Changing a minibinder against a Paenibacillus TfoX/Sxy family protein

The target, a TfoX/Sxy family protein from Paenibacillus sp. or possibly one domain of it: MSYYDERIGAPLRDAVDRLVGDWDGVSRKRMFGCPCYSAGGKIFAIVMSDGLVLTKLPAAEAVRRGSPLPVAPFRTETKNVPSWSKFAVGPDDVAKLAAWIEEGYRAAVAETETGR

The starting binder, 74 residues long: SENGEWEEDEEFKKELRRRYSPKYKRSFRRLGAEGRIDMSLEEFMYRFLFLIALLKIAGADDEAEEEEEEEEEQ

Co-folded model of the target and the binder:
Amino acid sequence: MSYYDERIGAPLRDAVDRLVGDWDGVSRKRMFGCPCYSAGGKIFAIVMSDGLVLTKLPAAEAVRRGSPLPVAPFRTETKNVPSWSKFAVGPDDVAKLAAWIEEGYRAAVAETETGR
Amino acid sequence: SENGEWEEDEEFKKELRRRYSPKYKRSFRRLGAEGRIDMSLEEFMYRFLFLIALLKIAGADDEAEEEEEEEEEQ
Repeated sequence: MSYYDERIGAPLRDAVDRLVGDWDGVSRKRMFGCPCYSAGGKIFAIVMSDGLVLTKLPAAEAVRRGSPLPVAPFRTETKNVPSWSKFAVGPDDVAKLAAWIEEGYRAAVAETETGR
Repeated sequence: SENGEWEEDEEFKKELRRRYSPKYKRSFRRLGAEGRIDMSLEEFMYRFLFLIALLKIAGADDEAEEEEEEEEEQ
């Protein structure tokens, strides 16, 4: 399994989907099992079993702005990705990140290249 | 939204698995020898390739290897 197990992660995926699924231009795909949300061909959010990754929000920025939930740079066993913020969030707390998720969506819509 | 099902590009996954097989297998063996692996090769492979896939989409392939030069120990 990748970072996502359907039995564990589906409640979080569903909560995120209720928030973003009807936004104009949003598309869905899986990447090695993880549900990914894109707009304008750019991924802005990735659902994992234990949290949500916002790829348009650098972790240092989330910390500086005062994250409402625990947040860290995304990392694998071999790489650190400080430009992506991974939030420890469950299904009932997705709304706390709504503004930040929407910022990522708008960045993806506006972006032709690199996101911010 | 466009449809209710979640698509995955199986050919893209297969190509990445094939292209990066030496690298992820070598990293798995190295970390295992260091006592730092607590997952199967298959799980490690998916995590390794997940990041590569997303960075290729973003066009930042080289940047994600900053620790890097982890070196392919060949």

The site on the target combines hydrophobic strand residues, including M31, I46 and W84, with loops carrying F32, E77 and K79. The binder meets it mainly through an N-terminal loop and its second helix. Every structure and binding effect described here is computed, not measured. Each trial alters the working design, the best so far, and is judged against it.

1. Could A53->D give the binder a tighter hold on the target? Result: No, a much looser hold is predicted. A53, in helix 2, lies against target F32, and the aspartate variant has no reliable placement on the target. Burying a charge beside an aromatic ring is a likely cost. A53 stays.

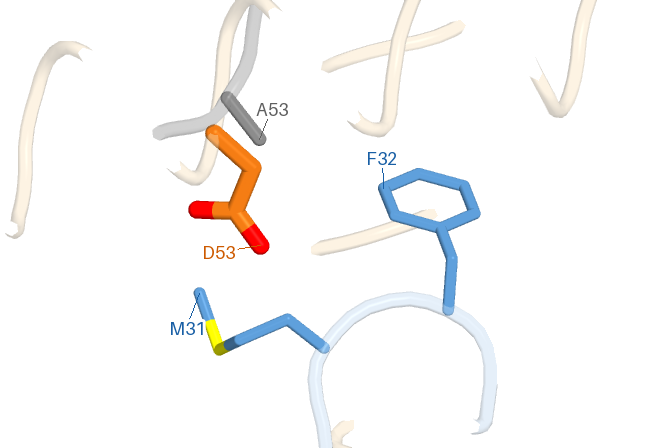
A53->D beside target M31 and F32, with the old side chain gray, the new one orange and target residues blue. The close-ups each come from a single predicted structure, whose polar contacts are dashed; the description keeps to bonds found in a majority of the models.

2. What is the expected binding outcome of F44->Y/F50->Y/A64->D? Result: Probably greatly diminished binding. No dependable complex emerges, and the changes are dropped. F44 had touched target E77 and T78, while A64 had no lasting contact. F50 had filled a hydrophobic pocket including target M31, C34, I46, M48 and F74. A hydroxyl could be hard to bury there, though no single change can be blamed.

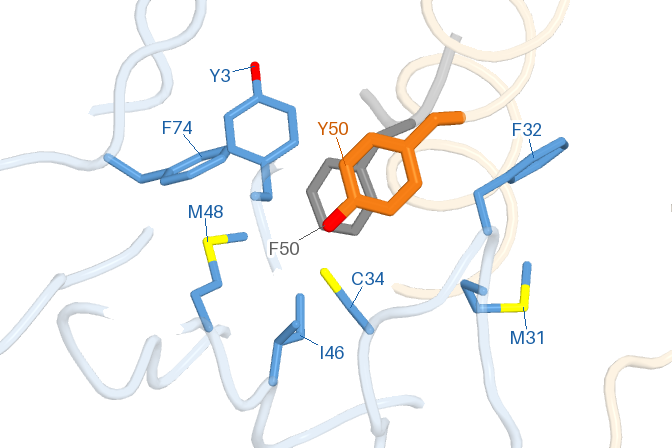
F50->Y among target Y3, M31, F32, C34, I46, M48 and F74.

3. What's the likely effect of E2->L? Result: Likely no real change in binding. Neither side chain holds a contact with the target from this spot near the binder's N-terminus, so the swap plausibly has little to act on. E2 stays.

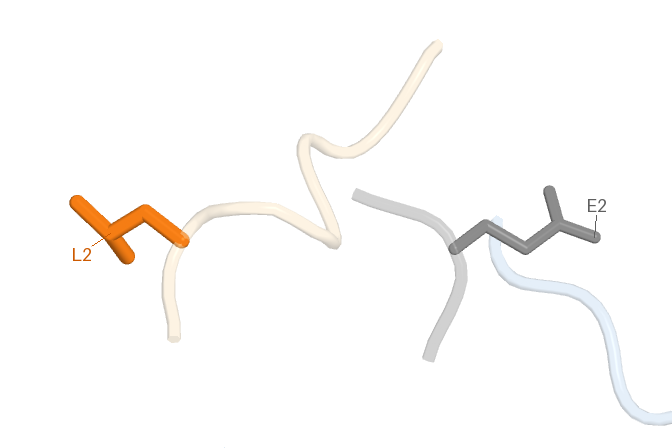
E2->L, with the old binder overlaid on the new pose and no target residue close enough to draw.

4. Is the W6->Y variant worth pursuing for binding? Result: No, it is predicted to bind worse. From the N-terminal loop, W6 nestles among target R13, R28 to R30 and P35 to Y37. Tyrosine only grazes K29 and R30, and binder E7 loses its backbone hydrogen bond with target R30. The larger ring appears to anchor the loop, and it stays.

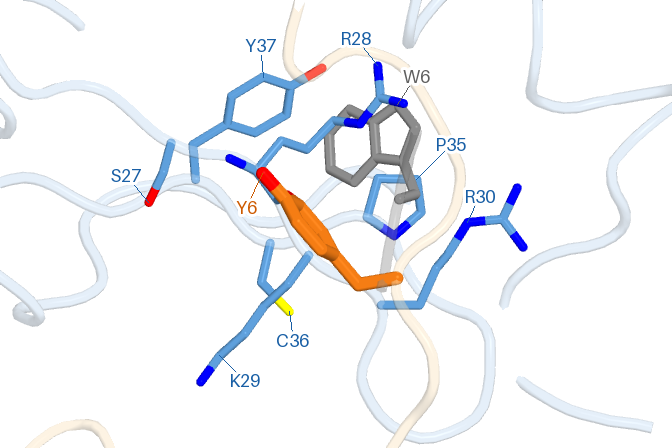
W6->Y near target R28, K29, R30, P35, C36 and Y37.

5. Could L54->A tighten the binder's hold? Result: Yes, a tighter hold is predicted. In helix 2, leucine meets target M31, I46 and W84, whereas alanine keeps only W84. The contacts alone do not explain the gain, but a smaller side chain may let the helix seat more comfortably. A54 joins the working design.

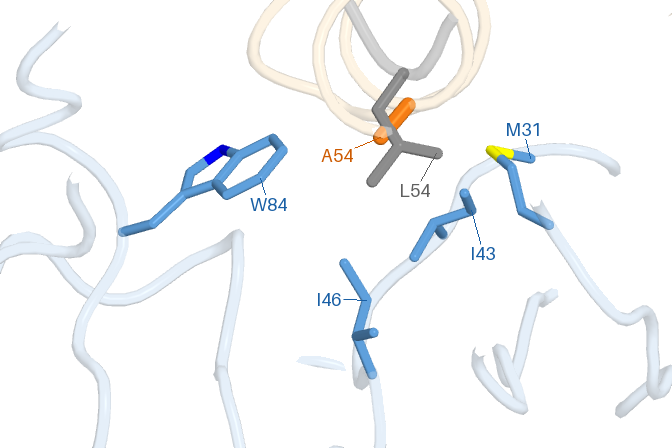
L54->A beside target M31, I43, I46 and W84.

6. What is the expected binding outcome of I57->L? Result: Probably improved binding. Both side chains touch target M31 and I43, but L57 adds a backbone-to-backbone hydrogen bond with that I43, and binder A58 gains a backbone bond to target K56. Leucine's different branching may let the end of helix 2 settle against the target. L57 is carried forward.

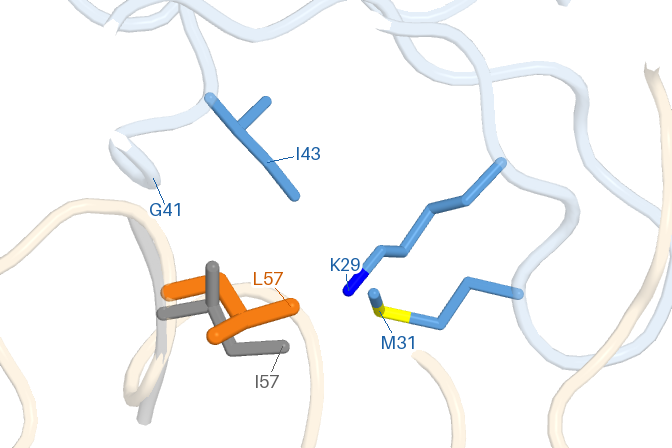
I57->L near target K29, M31, G41 and I43.

7. What's the likely effect of S27->L/R47->P/A54->R? Result: Likely a large loss in binding. The variant cannot be placed with confidence and is discarded. S27 had only brushed target T78, but R47 had a salt bridge with target E77, and A54 sat against target W84. Proline could disrupt helix 2 and arginine could crowd a hydrophobic spot, though their effects cannot be separated.

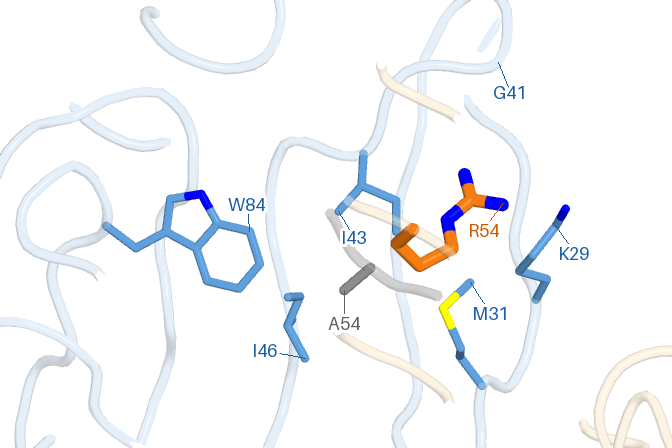
A54->R, overlaid on the earlier design's pose, near target M31, I43, I46 and W84.

8. Is the Y46->R variant worth pursuing for binding? Result: No, its predicted binding is weaker. Y46, in helix 2, touches target S2 and F32. Arginine keeps F32 and hydrogen-bonds to its backbone. Elsewhere, contacts are both gained and lost, the losses including binder W6's backbone bond to target R30. The new bond apparently does not pay for the rearrangement, and this variant is set aside.

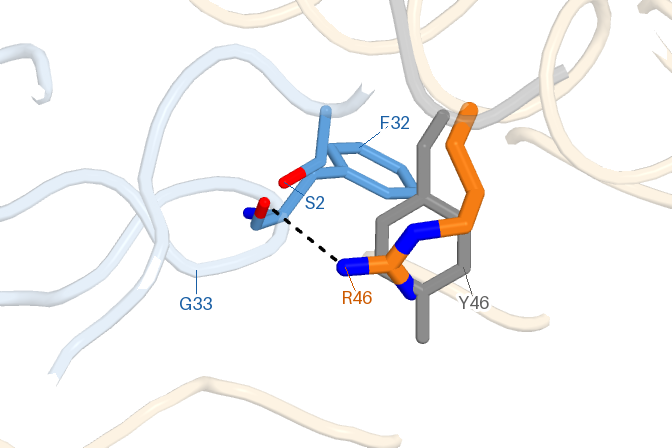
Y46->R beside target S2, F32 and G33.

9. Could A53->L give the binder a firmer grip? Result: No, the modelled grip is looser. Leucine touches target M31 and F32, just as alanine does in the working design, while binder W6 loses its backbone bond to target R30. Together with the aspartate result, this suggests little room at position 53, even for a hydrophobic group. The change is dropped.

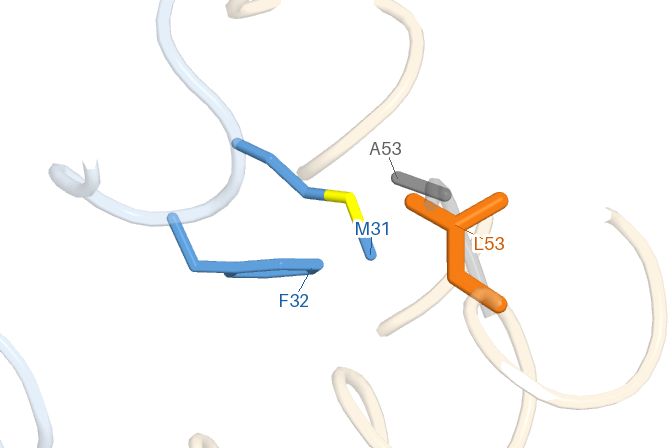
A53->L against target M31 and F32.

10. What is the expected binding outcome of W6->T? Result: Probably sharply diminished binding. Threonine keeps none of tryptophan's contacts, and the neighbouring E7 and E8 let go of target R30. As with tyrosine, a smaller side chain seems unable to hold this loop in place. W6 remains.

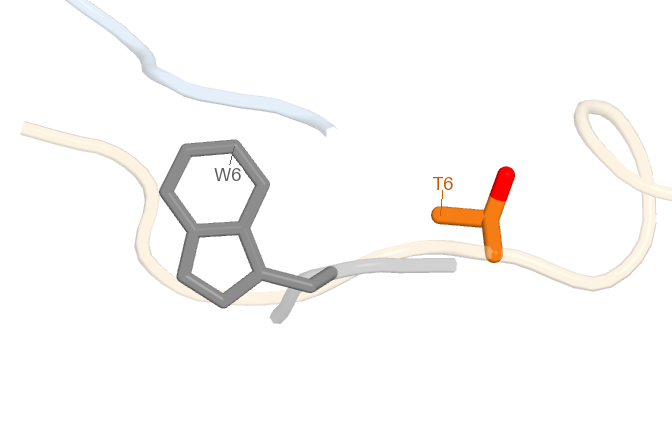
W6->T, with the old binder overlaid on the new pose and no target residue close enough to draw.

11. What's the likely effect of K23->L/Y46->R/E67->L? Result: Likely a gain in binding. Position 23, in helix 1, stays clear of the target, and R46 again bonds to the backbone of target F32. In helix 3, L67 reaches target K79, which E67 did not, perhaps resting on the lysine's hydrocarbon stem. Since Y46->R alone fares worse, the benefit presumably depends on one or both leucines. All three changes are kept.

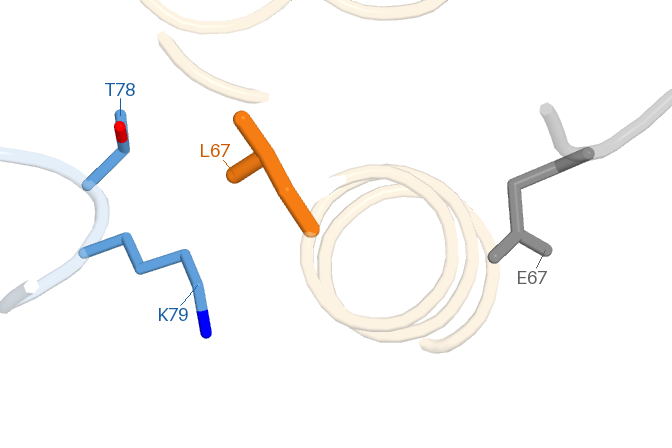
E67->L near target T78 and K79, with the old binder overlaid on the new pose.

12. Is the K13->Q variant worth pursuing for binding? Result: Not for binding, which is predicted to stay about the same. From helix 1, glutamine keeps lysine's contact with target F32 and adds a hydrogen bond to its backbone. Binder E8 loses its own bond to that residue, so the exchange may simply even out. K13 stays.

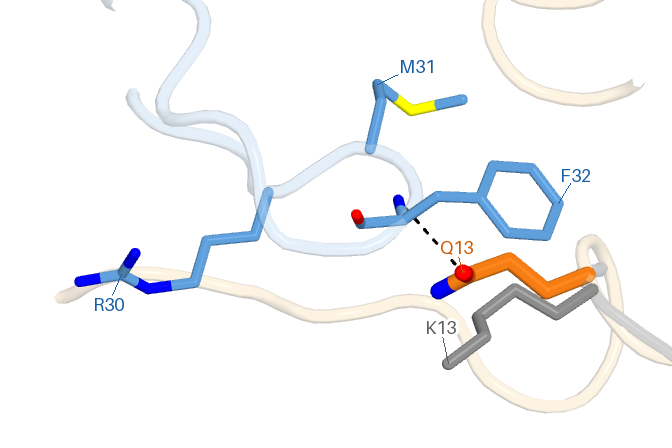
K13->Q beside target R30, M31 and F32.

13. Could E2->D/L16->F/R47->E strengthen the binder's hold? Result: No, a looser hold is expected. Position 2 loses a faint contact with target R28, and position 16 comes away from target F32. E47 bonds to the backbone of target E77 but replaces the salt bridge with two nearby negative charges. That repulsion is a plausible contributor, although it is not tested alone. None of the changes is kept.

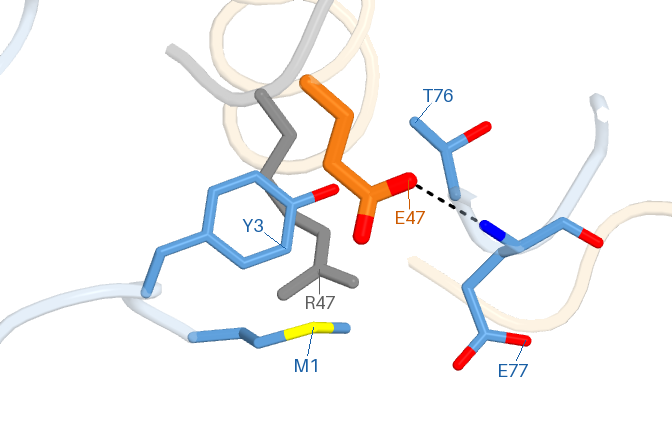
R47->E near target M1, Y3, T76 and E77.

14. What is the expected binding outcome of A53->G/A60->S/E63->D? Result: Probably improved binding. G53 only skims target M31, which alanine touched more fully. S60, in the loop after helix 2, gains a hydrogen bond to target W84. D63, in helix 3, keeps glutamate's bond to target S83 and adds a salt bridge with target K79. Extra room and new polar bonds could each help, and all three changes enter the working design together.

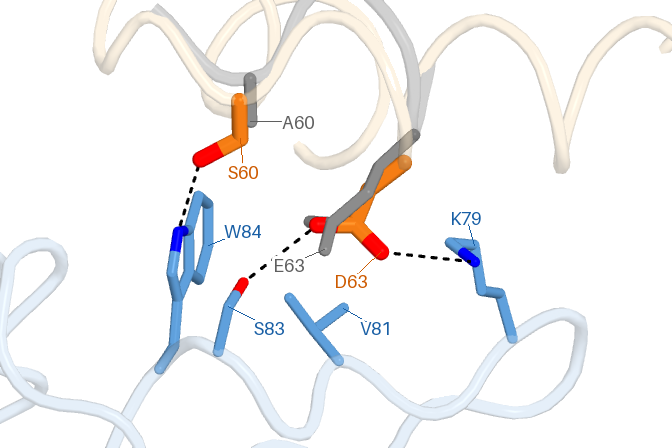
E63->D and A60->S near target K79, V81, S83 and W84.

15. What's the likely effect of A58->Q? Result: Likely a loss in binding. In helix 2, A58 fits against target T55 and W84. Glutamine gives up T55 and hydrogen-bonds to W84, while binder S60 loses its bond to that tryptophan. The longer side chain seems to displace an existing partner at some cost in fit. A58 stays.

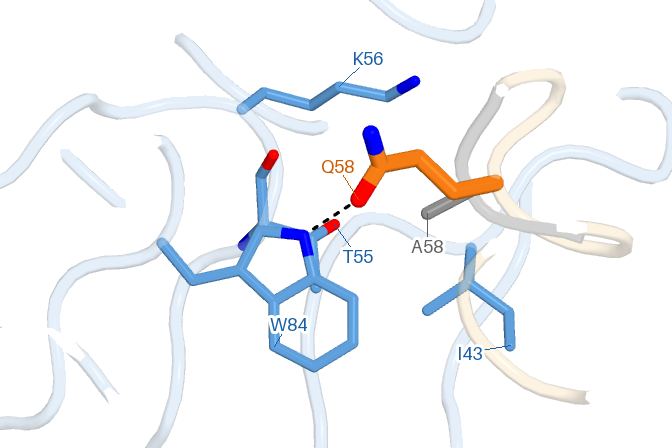
A58->Q among target I43, T55, K56 and W84.

16. Is the R36->Q/M39->L/F48->W variant worth pursuing for binding? Result: Not for binding, as little difference is predicted. In the loop before helix 2, Q36 loses arginine's slight contact with target E77, while L39 touches E77 as methionine did. W48 likewise takes over phenylalanine's contact with target T78. Near-equivalent contacts fit the outcome, and the working design stands.

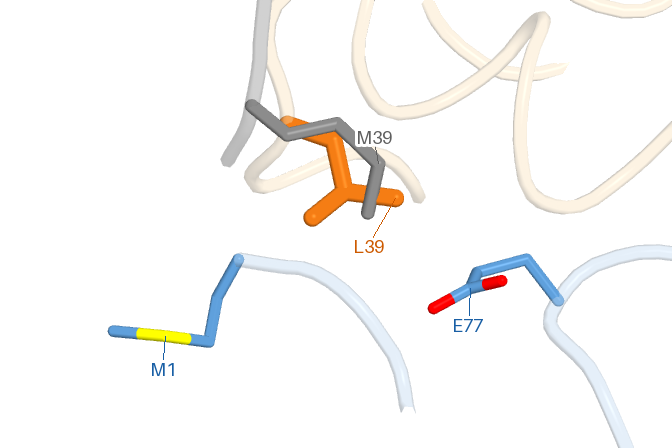
M39->L near target M1 and E77.

17. Could A54->Y give the binder a tighter hold? Result: No, the predicted hold is far looser. Alanine touches only target W84. Tyrosine also reaches target M31, C36, I43 and I46 and bonds to the backbone of M31 and C34. However, binder D9 loses its salt bridge with target K29, and R46 slips from target F32. The ring may wedge the partners out of register, consistent with alanine also outdoing leucine here. A54 stays.

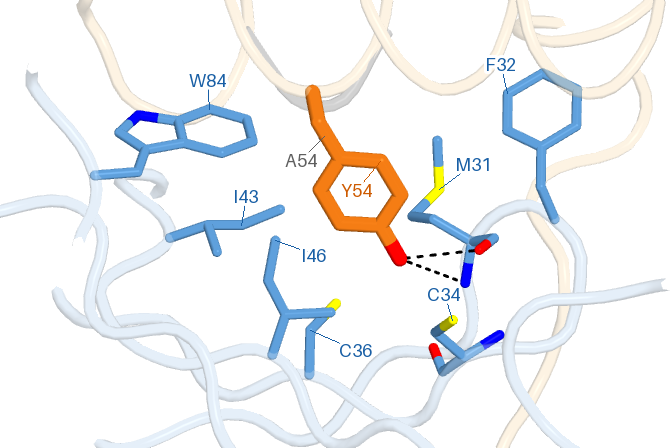
A54->Y among target M31, F32, C34, C36, I43, I46 and W84.

18. What is the expected binding outcome of S27->A? Result: Probably unchanged binding. Serine and alanine both just brush target T78 from helix 1, so the hydroxyl appears to contribute little. S27 stays.

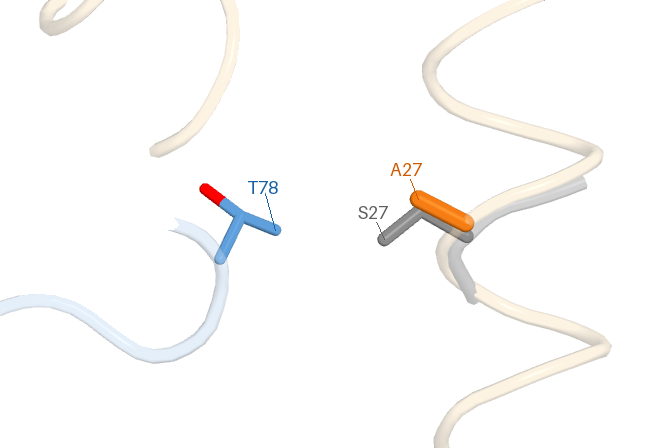
S27->A near target T78.

19. What's the likely effect of E7->T/L16->W/F44->H? Result: Likely a severe loss in binding. No trustworthy bound arrangement is found, and the changes are dropped. E7 had paired its backbone with target R30, L16 had grazed target M31 and F32, and F44 had rested on target T78. Tryptophan may crowd the interface and histidine offers less hydrophobic surface, but the cause is unresolved.

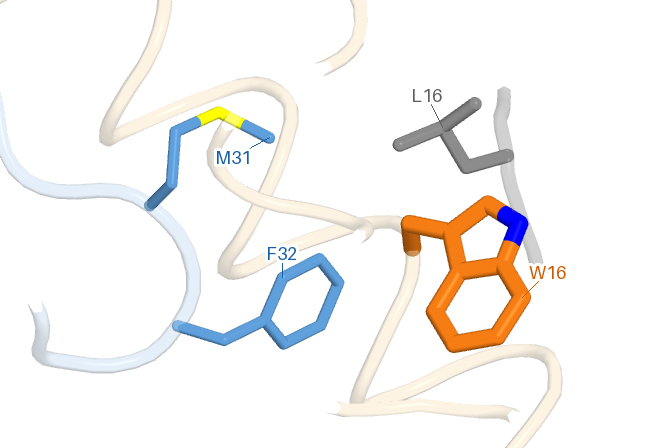
L16->W beside target M31 and F32, overlaid on the earlier design's pose.

The best design overall comes from trial 14 and carries K23->L/Y46->R/A53->G/L54->A/I57->L/A60->S/E63->D/E67->L. It is predicted to bind far better than the start, with a confidently modelled interface.

Its sequence: SENGEWEEDEEFKKELRRRYSPLYKRSFRRLGAEGRIDMSLEEFMRRFLFLIGALKLAGSDDDAEELEEEEEEQ

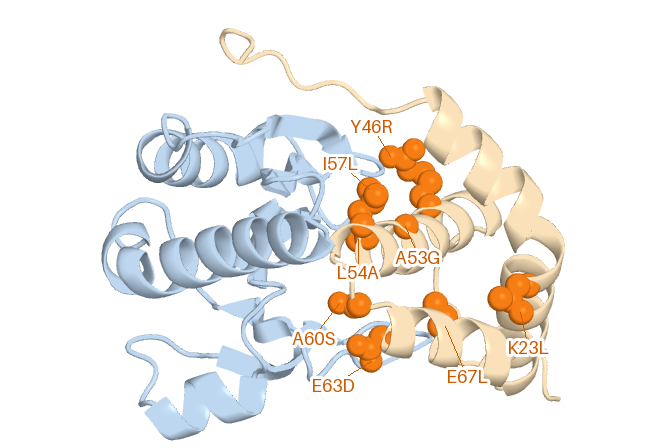
The final complex, with the target pale blue, the binder pale orange and side chains that differ from the start as orange spheres.

What does this target want from a binder? The predictions favor tryptophan at binder position 6, anchoring a loop whose backbone pairs with target R30. Along helix 2, they favor small residues at 53, 54 and 58, facing target M31 and W84, and leucine at 57, beside target I43. The best design also keeps F50 in the hydrophobic pocket and R47 paired with target E77, although neither is tested alone.

Around that core, the favored design has S60 bonding to target W84, D63 and L67 meeting target K79, and R46 bonding to target F32, all adopted in groups of changes. The predictions argue against shrinking W6, placing a negative charge at 53, or adding bulk at 53, 54 or 58. Extra contacts appear to help only when the rest of the interface can stay seated.